Shaping a minibinder against a hemerythrin-like protein

A tyrosine stood out on the helical face of the target, offering its broad ring to both contacting helices of a 65-residue minibinder. The target was a hemerythrin-like domain-containing protein from the Cyanobacteriota/Melainabacteria group. All structures and outcomes described here were predicted by computer, and none was tested at the bench.

Target sequence: MGENAQGDAHVVDMLRADHGQIRELLSRLEMADKAEQDRVLADLFLDLRIFSVLEQQFFYPSLSPIVDEKQILELGKELYFMLTLMLELESTYASEEPLQTTLAQLRVCFDQHVTKDEGLFKQMERWAVDCRSQLSIVADKMEVYRVELKQKLCRNFKAQCQNSFAPPALVHRRCA

Starting binder: MSDSEVAEVLGKVFNLIVLNGDDSKSEKSIKEILKILRDFVFDDSELTDEDIEELKKQSEKLLKQ

Predicted structure:
Amino acid sequence: MGENAQGDAHVVDMLRADHGQIRELLSRLEMADKAEQDRVLADLFLDLRIFSVLEQQFFYPSLSPIVDEKQILELGKELYFMLTLMLELESTYASEEPLQTTLAQLRVCFDQHVTKDEGLFKQMERWAVDCRSQLSIVADKMEVYRVELKQKLCRNFKAQCQNSFAPPALVHRRCA
Amino acid sequence: MSDSEVAEVLGKVFNLIVLNGDDSKSEKSIKEILKILRDFVFDDSELTDEDIEELKKQSEKLLKQ
């Protein structure tokens, strides 16, 4: 079980798994009661943060040989827009206001982003025949950084709890 | 700055916001960064030399934590 896993260029598989998980969390949040909202929001914010950083730091720069600099910049702007919606959703939740508008905006933005990523995956697969070793290196770096980022985000969360009297619900939202 | 250089700056700033978003000491710097980037992102305005310098200044504050 896993002993036959190959280190082929799995950037696409990794990002598609992220897409699926984030869509699942968005759907659960739409139907969640107040208690479940705490857990789902914490998972969503963690996964979306990690996903966005992996794209900004590793995936999009790796595409520079085959996509226009302007297109890379516009994708980066889209990730910032999603970050602002995520921060707004967190603030709305903390204020105990209805989430529906910001959540709908985030879902539309994320779905549009997934569609753009799928177009990039198609372009990358054509190009990847000549660059498999480079893409394998990118995937390895993303896996390493995913682990480091998870640990850092969870470590920072624990440090804040030790140094403050933050509510337990806030703790659960930051770390799974 | 070229689009490539702007994208690189945005990527680094994005990472710093993510890593420091929960720290109360970082709140001012993150707010200033998001304020600078709001018009650029939403209104397709250009980042001025003053904007770039302020982004660098606020980013250095986040790195020194």

That tyrosine, target Tyr80, lay against Phe14 of the binder's first helix and Leu37 and Val41 of its second. Nearby, target Leu73 was surrounded by binder Asp3, Val6, Ala7 and Phe40. Binder Asp22 and Asp44 formed salt bridges with target Arg49 and Lys77, respectively. Each trial mutated the best design so far, called the incumbent, and was judged against it.

Trial 1, p.Asp22Asn, was predicted to be harmless but brought no gain. In this binder loop, aspartate had paired with target Arg49 while sitting close to the like charge of target Glu90. Asparagine gave up the salt bridge, hydrogen-bonded to Glu90, touched target Phe157 and kept the backbone hydrogen bond to target Gln160. The lost attraction and the relieved repulsion may have cancelled. The starting design remained the incumbent.

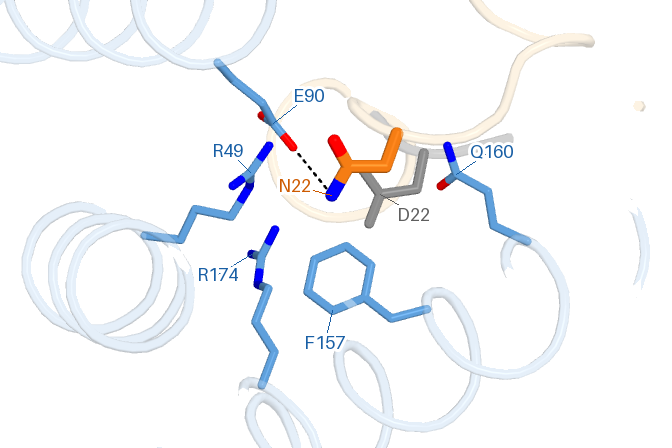
The p.Asp22Asn site, with the old side chain in gray, the new one in orange, and target residues including Arg49, Glu90, Phe157 and Gln160 in blue. Here and below, any dashes link polar atoms that lie close in one sampled model; the text follows the consensus of the predictions, so the two can differ.

Trial 2, p.Leu10Asp + p.Phe40Ile + p.Asp44Asn, gave a far poorer predicted binder and was discarded. Binder Leu10 had grazed target Gln56, Leu73 and Tyr80, Phe40 had rested on target Leu73 and Lys77, and Asp44 had paired with that lysine. The variant could not be placed reliably, so its contacts were unknown. A charge among nonpolar neighbors, a lost ring and a lost salt bridge were all plausible costs.

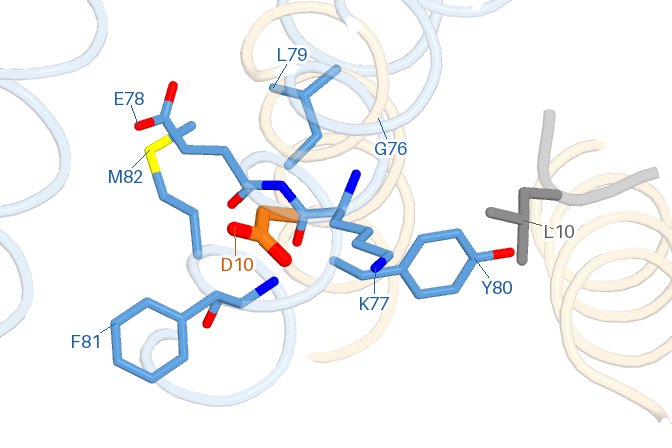
The p.Leu10Asp mutation, overlaid on the earlier design's pose, near target Gly76, Lys77 and Tyr80.

In trial 3, p.Leu10Met + p.Phe14His was predicted to stabilize the complex greatly. Where leucine had made only glancing contact, the longer, flexible Met10 lay against target Lys77 and Tyr80. Binder His14 lost phenylalanine's contact with Tyr80 but kept its other neighbors and added hydrogen bonds to target Ser52 and Gln56. This partly polar pocket probably suited a ring that could both pack and hydrogen-bond, although neither mutation was tested alone. Both were carried forward.

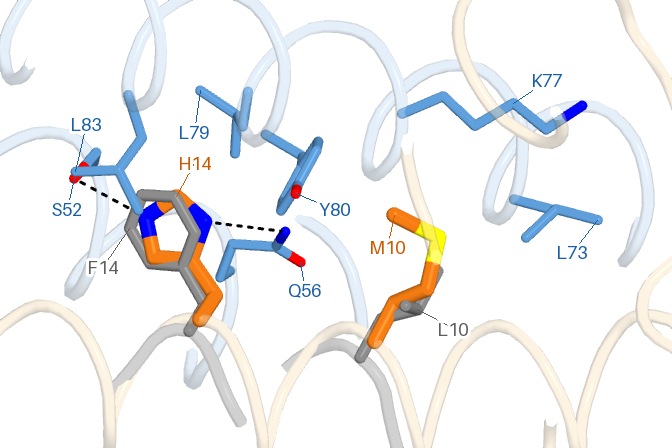
The p.Leu10Met + p.Phe14His pair among target Ser52, Gln56, Lys77, Tyr80 and Leu83.

Trial 4, p.Ser4Leu, produced a better predicted binder, which became the incumbent. Near the start of the first helix, serine had touched only target Glu69. Leucine preserved that contact and its backbone hydrogen bond while reaching target Ser64 and Ile72. The wider packing may have helped in this setting, as may leucine's strong preference for helices.

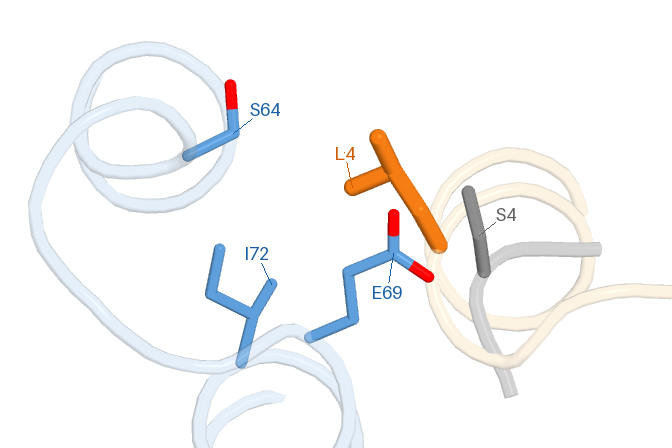
The p.Ser4Leu mutation beside target Ser64, Glu69 and Ile72.

Trial 5, p.Val6Tyr, was predicted to be very harmful. Valine in the first helix had sat against target Leu73, whereas the tyrosine variant found no dependable binding arrangement. The space around Leu73, shared by several binder side chains, was probably too tight here for a large ring. Val6 stayed.

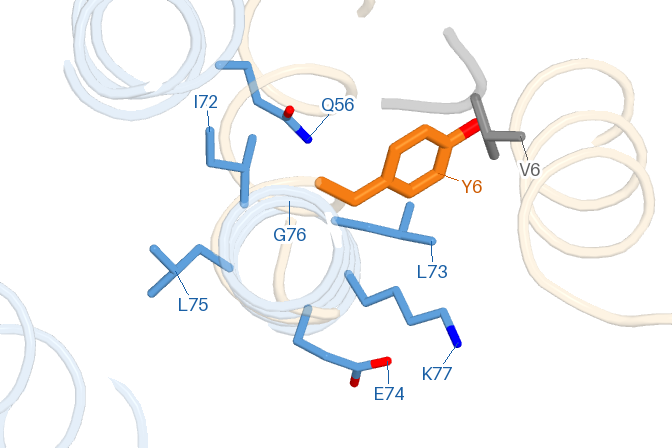
The p.Val6Tyr mutation, superimposed on the earlier pose, with target Ile72, Leu73 and Lys77.

With p.Met10Ile + p.Val41Thr, trial 6 was predicted to destabilize the complex severely. Binder Met10 and Val41 had converged on target Lys77 and Tyr80 from different helices, and no trustworthy placement emerged after their replacement. Isoleucine branches close to the backbone and lacks methionine's reach, while threonine puts a hydroxyl where valine has a methyl. Either could have spoiled this packing, and neither was kept.

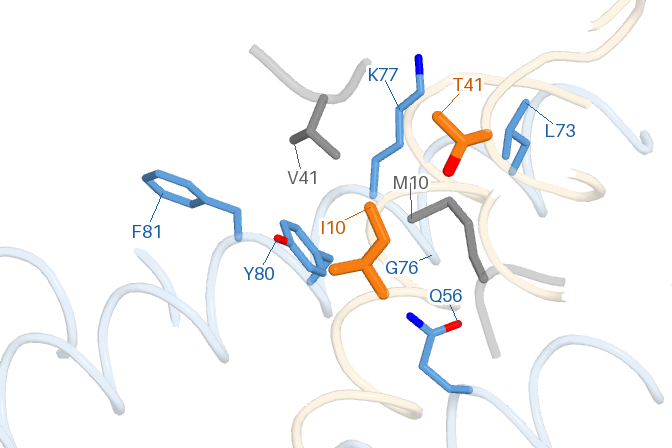
The p.Met10Ile + p.Val41Thr pair, laid onto the earlier pose, near target Lys77, Tyr80 and Phe81.

Trial 7, p.Ser2His + p.Phe40Val, yielded a much poorer predicted binder and was set aside. Binder Ser2 had only brushed target Glu69, and histidine found no lasting partner. In the second helix, Val40 still touched target Lys77 but no longer reached Leu73, and binder Leu4 also lost target Ile72. Removing the ring that covered Leu73 seemed the likelier cause, though the paired mutations left that unproven.

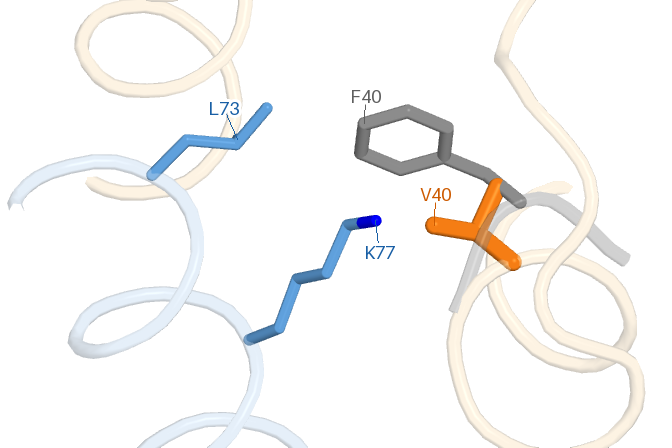
The p.Phe40Val mutation with target Leu73 and Lys77.

Trial 8 combined p.Asp3Lys + p.Leu4Thr + p.Ile17Ala and was predicted to be strongly harmful. Binder Asp3 had lain against target Glu69, Lys70 and Leu73, Leu4 against target Ser64, Glu69 and Ile72, and Ile17 against target Leu83. The variant's position was too uncertain to assign new contacts. A positive charge beside Lys70, or smaller side chains at both ends of the first helix, might have been responsible. The incumbent stood.

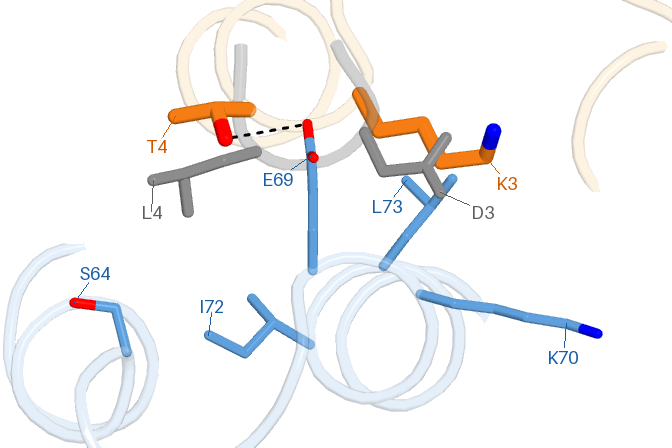
The p.Asp3Lys and p.Leu4Thr mutations near target Ser64, Glu69, Lys70, Ile72 and Leu73.

In trial 9, p.Asn15Thr + p.Leu34Phe made a far poorer predicted binder, and both mutations were dropped. Binder Asn15 had contacted target Val53 and Gln57 and hydrogen-bonded to target Tyr145. Binder Leu34 had leaned on target Tyr80, with a backbone hydrogen bond as well. No convincing complex was found for the variant. Phenylalanine may have crowded Tyr80, but a contribution from threonine could not be excluded.

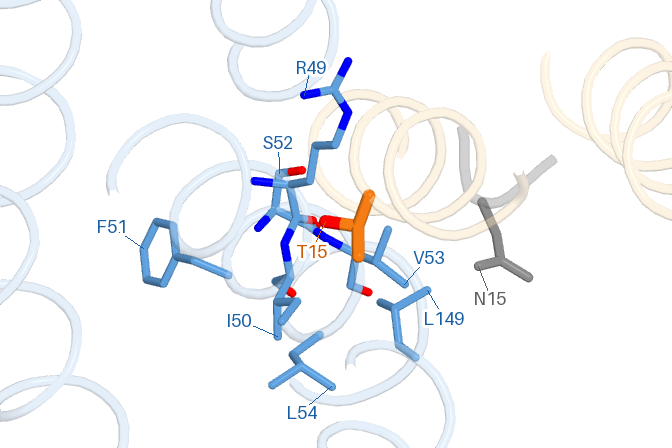
The p.Asn15Thr mutation, placed on the earlier pose, with target Arg49, Ser52, Val53 and Leu149.

Trial 10, p.Ser2Arg + p.Leu4Ser + p.Asn15Ile, was predicted to be roughly neutral, so the incumbent was retained. Binder Arg2 made no persistent contact, and Ser4 fell back to target Glu69 alone. Binder Ile15 packed against target Val53 and Tyr145 but lacked asparagine's hydrogen bond and its contact with Gln57, while binder His14 stopped packing against target Ser52. These losses did not explain the even result. Because the trial reversed an earlier gain at position 4, another of its mutations may have compensated.

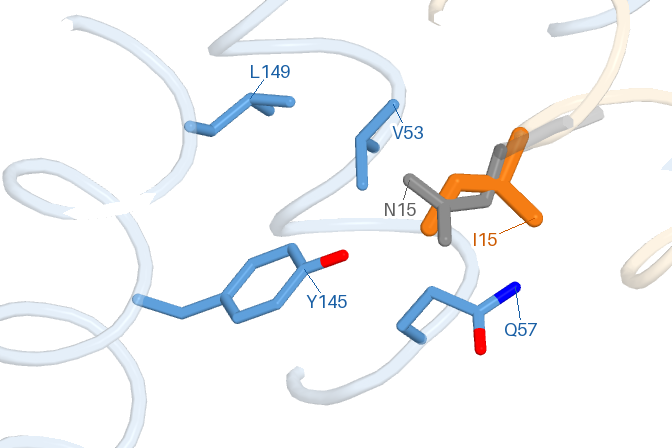
The p.Asn15Ile mutation among target Val53, Gln57, Tyr145 and Leu149.

Trial 11, p.Ala7Lys + p.Asp22Asn, was predicted to destabilize the complex sharply and was not adopted. Binder Ala7 had faced target Leu73, while Asp22 by now only skimmed target Gln160. The variant had no reliable placement. Since p.Asp22Asn alone had been neutral in the starting design, suspicion fell on lysine, which would have brought a charge against a nonpolar surface.

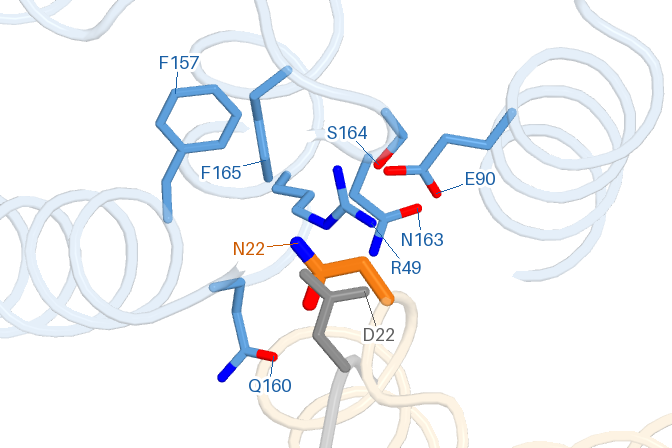
The p.Asp22Asn mutation with target Arg49, Glu90, Phe157 and Gln160.

Trial 12, p.Leu4Val, was a much poorer predicted binder, and leucine stayed. Valine touched target Glu69 but reached neither Ser64 nor Ile72. Neighboring binder Asp3 lost target Lys70 and came close to the like charge of Glu69. Short reach alone was an unlikely explanation, because serine had been tolerated here. Valine's branching next to the backbone may instead have disturbed the start of the helix.

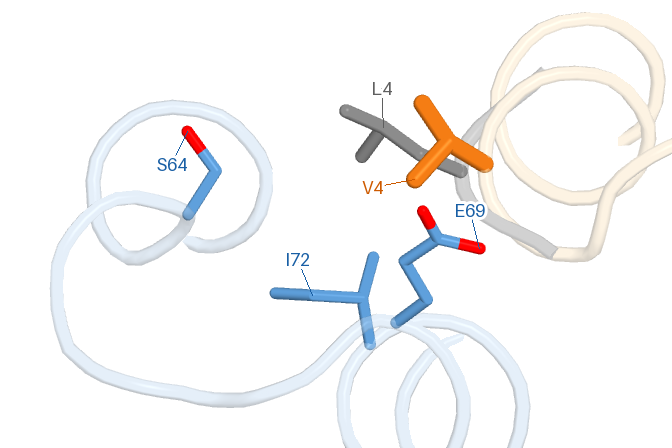
The p.Leu4Val mutation next to target Ser64, Glu69 and Ile72.

In trial 13, p.Ile17Val was predicted to be harmless, though it did not displace the incumbent. Both side chains, late in the first helix, reached target Leu83, and binder Val41 picked up a contact with target Phe81. The extra carbon of isoleucine apparently mattered little.

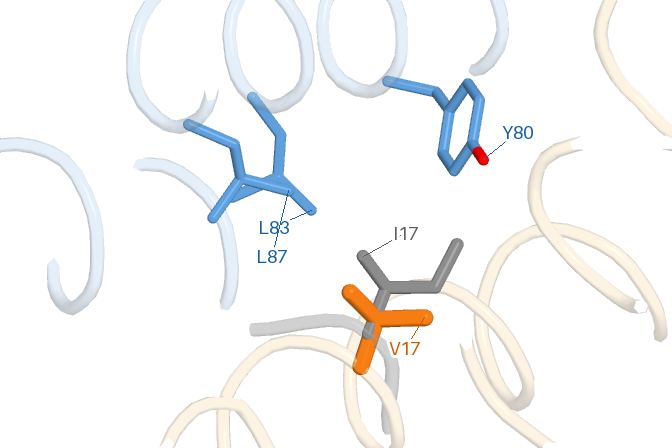
The p.Ile17Val mutation with target Tyr80, Leu83 and Leu87.

Trial 14, p.Ala7Phe + p.Leu19Val + p.Asp22Ser, was predicted to be helpful, and all three mutations entered the incumbent. Alanine had touched only target Leu73, but Phe7 also spread across target Gln56, Tyr60, Pro61, Ile72 and Gly76, with a backbone hydrogen bond to Gln56. Binder Val19 lost target Leu149 while keeping Lys152 and Asn156, and Ser22 made a backbone hydrogen bond to target Gln160. Elsewhere, binder Leu4 released target Ser64 and Ile72, and His14 lost its packing against target Ser52. The new ring plausibly filled a vacant, largely nonpolar hollow, although its share of the gain was not isolated.

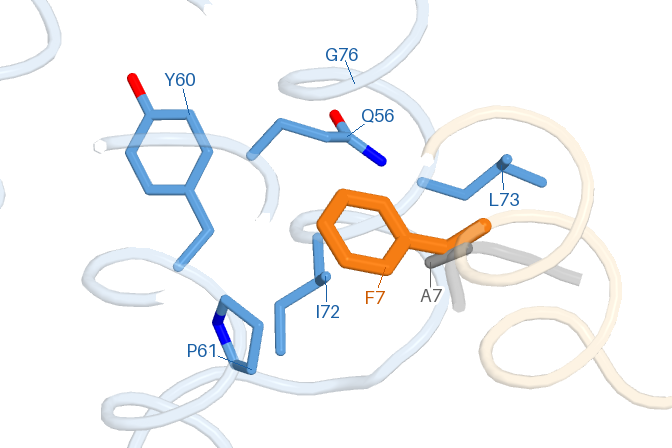
The p.Ala7Phe mutation amid target Gln56, Tyr60, Pro61, Ile72, Leu73 and Gly76.

Trial 15, p.Gly11Ala + p.Phe42Met, was predicted to stabilize the complex and was kept. Binder Ala11 retained glycine's backbone hydrogen bond to target Gln57 and added packing against target Gln56. Binder Met42 met target Phe81, just as phenylalanine had. Gln56 lost its backbone hydrogen bond with binder Phe7 but regained packing and a hydrogen bond with binder His14, while binder Asn15 touched target Val53 again. Alanine may have steadied the helix and filled a small gap, but methionine could also have contributed.

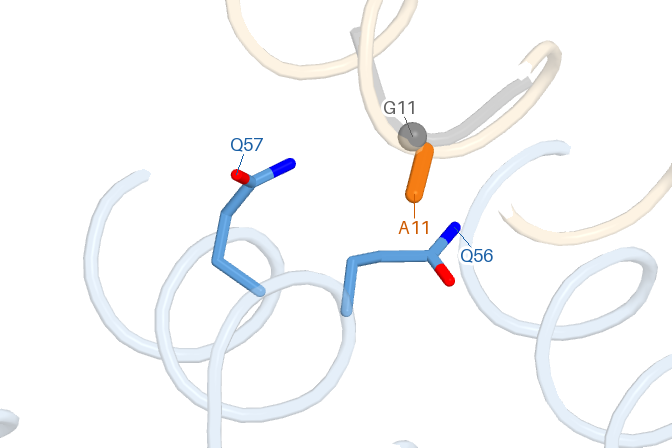
The p.Gly11Ala mutation beside target Gln56 and Gln57.

The design from trial 15 was the best overall and a far better predicted binder than the start, with a confidently modelled interface. It carried p.Ser4Leu + p.Ala7Phe + p.Leu10Met + p.Gly11Ala + p.Phe14His + p.Leu19Val + p.Asp22Ser + p.Phe42Met.

Final binder: MSDLEVFEVMAKVHNLIVVNGSDSKSEKSIKEILKILRDFVMDDSELTDEDIEELKKQSEKLLKQ

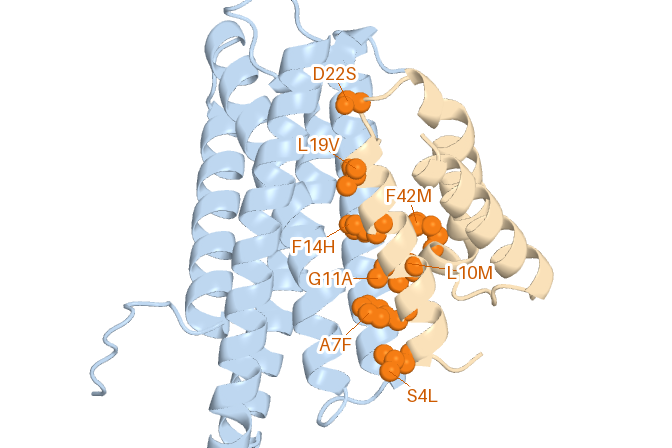
The whole final complex, with the target in pale blue, the binder in pale orange and side chains that differ from the start as orange spheres.

The predictions favored a first helix that laid nonpolar side chains along the target and met its polar residues with hydrogen bonds. In the binder, that meant leucine at 4, a compact valine at 6, an aromatic ring at 7, flexible methionine at 10, alanine at 11, and histidine at 14 facing target Ser52 and Gln56, although several of these were tested only in combination. Binder Val18, never varied, extended the packing toward target Leu149 and Leu153. On the second helix, the favored design kept nonpolar Leu34, Leu37, Phe40 and Val41 against the target stretch from Leu73 to Leu87, including Tyr80, while Asp44 in the following loop paired with target Lys77. Binder positions 17 and 22 accepted conservative changes. The predictions most clearly disfavored valine at 4 and tyrosine at 6, and the combined trials also cautioned against a charge at 7 or 10 and against removing the ring at 40.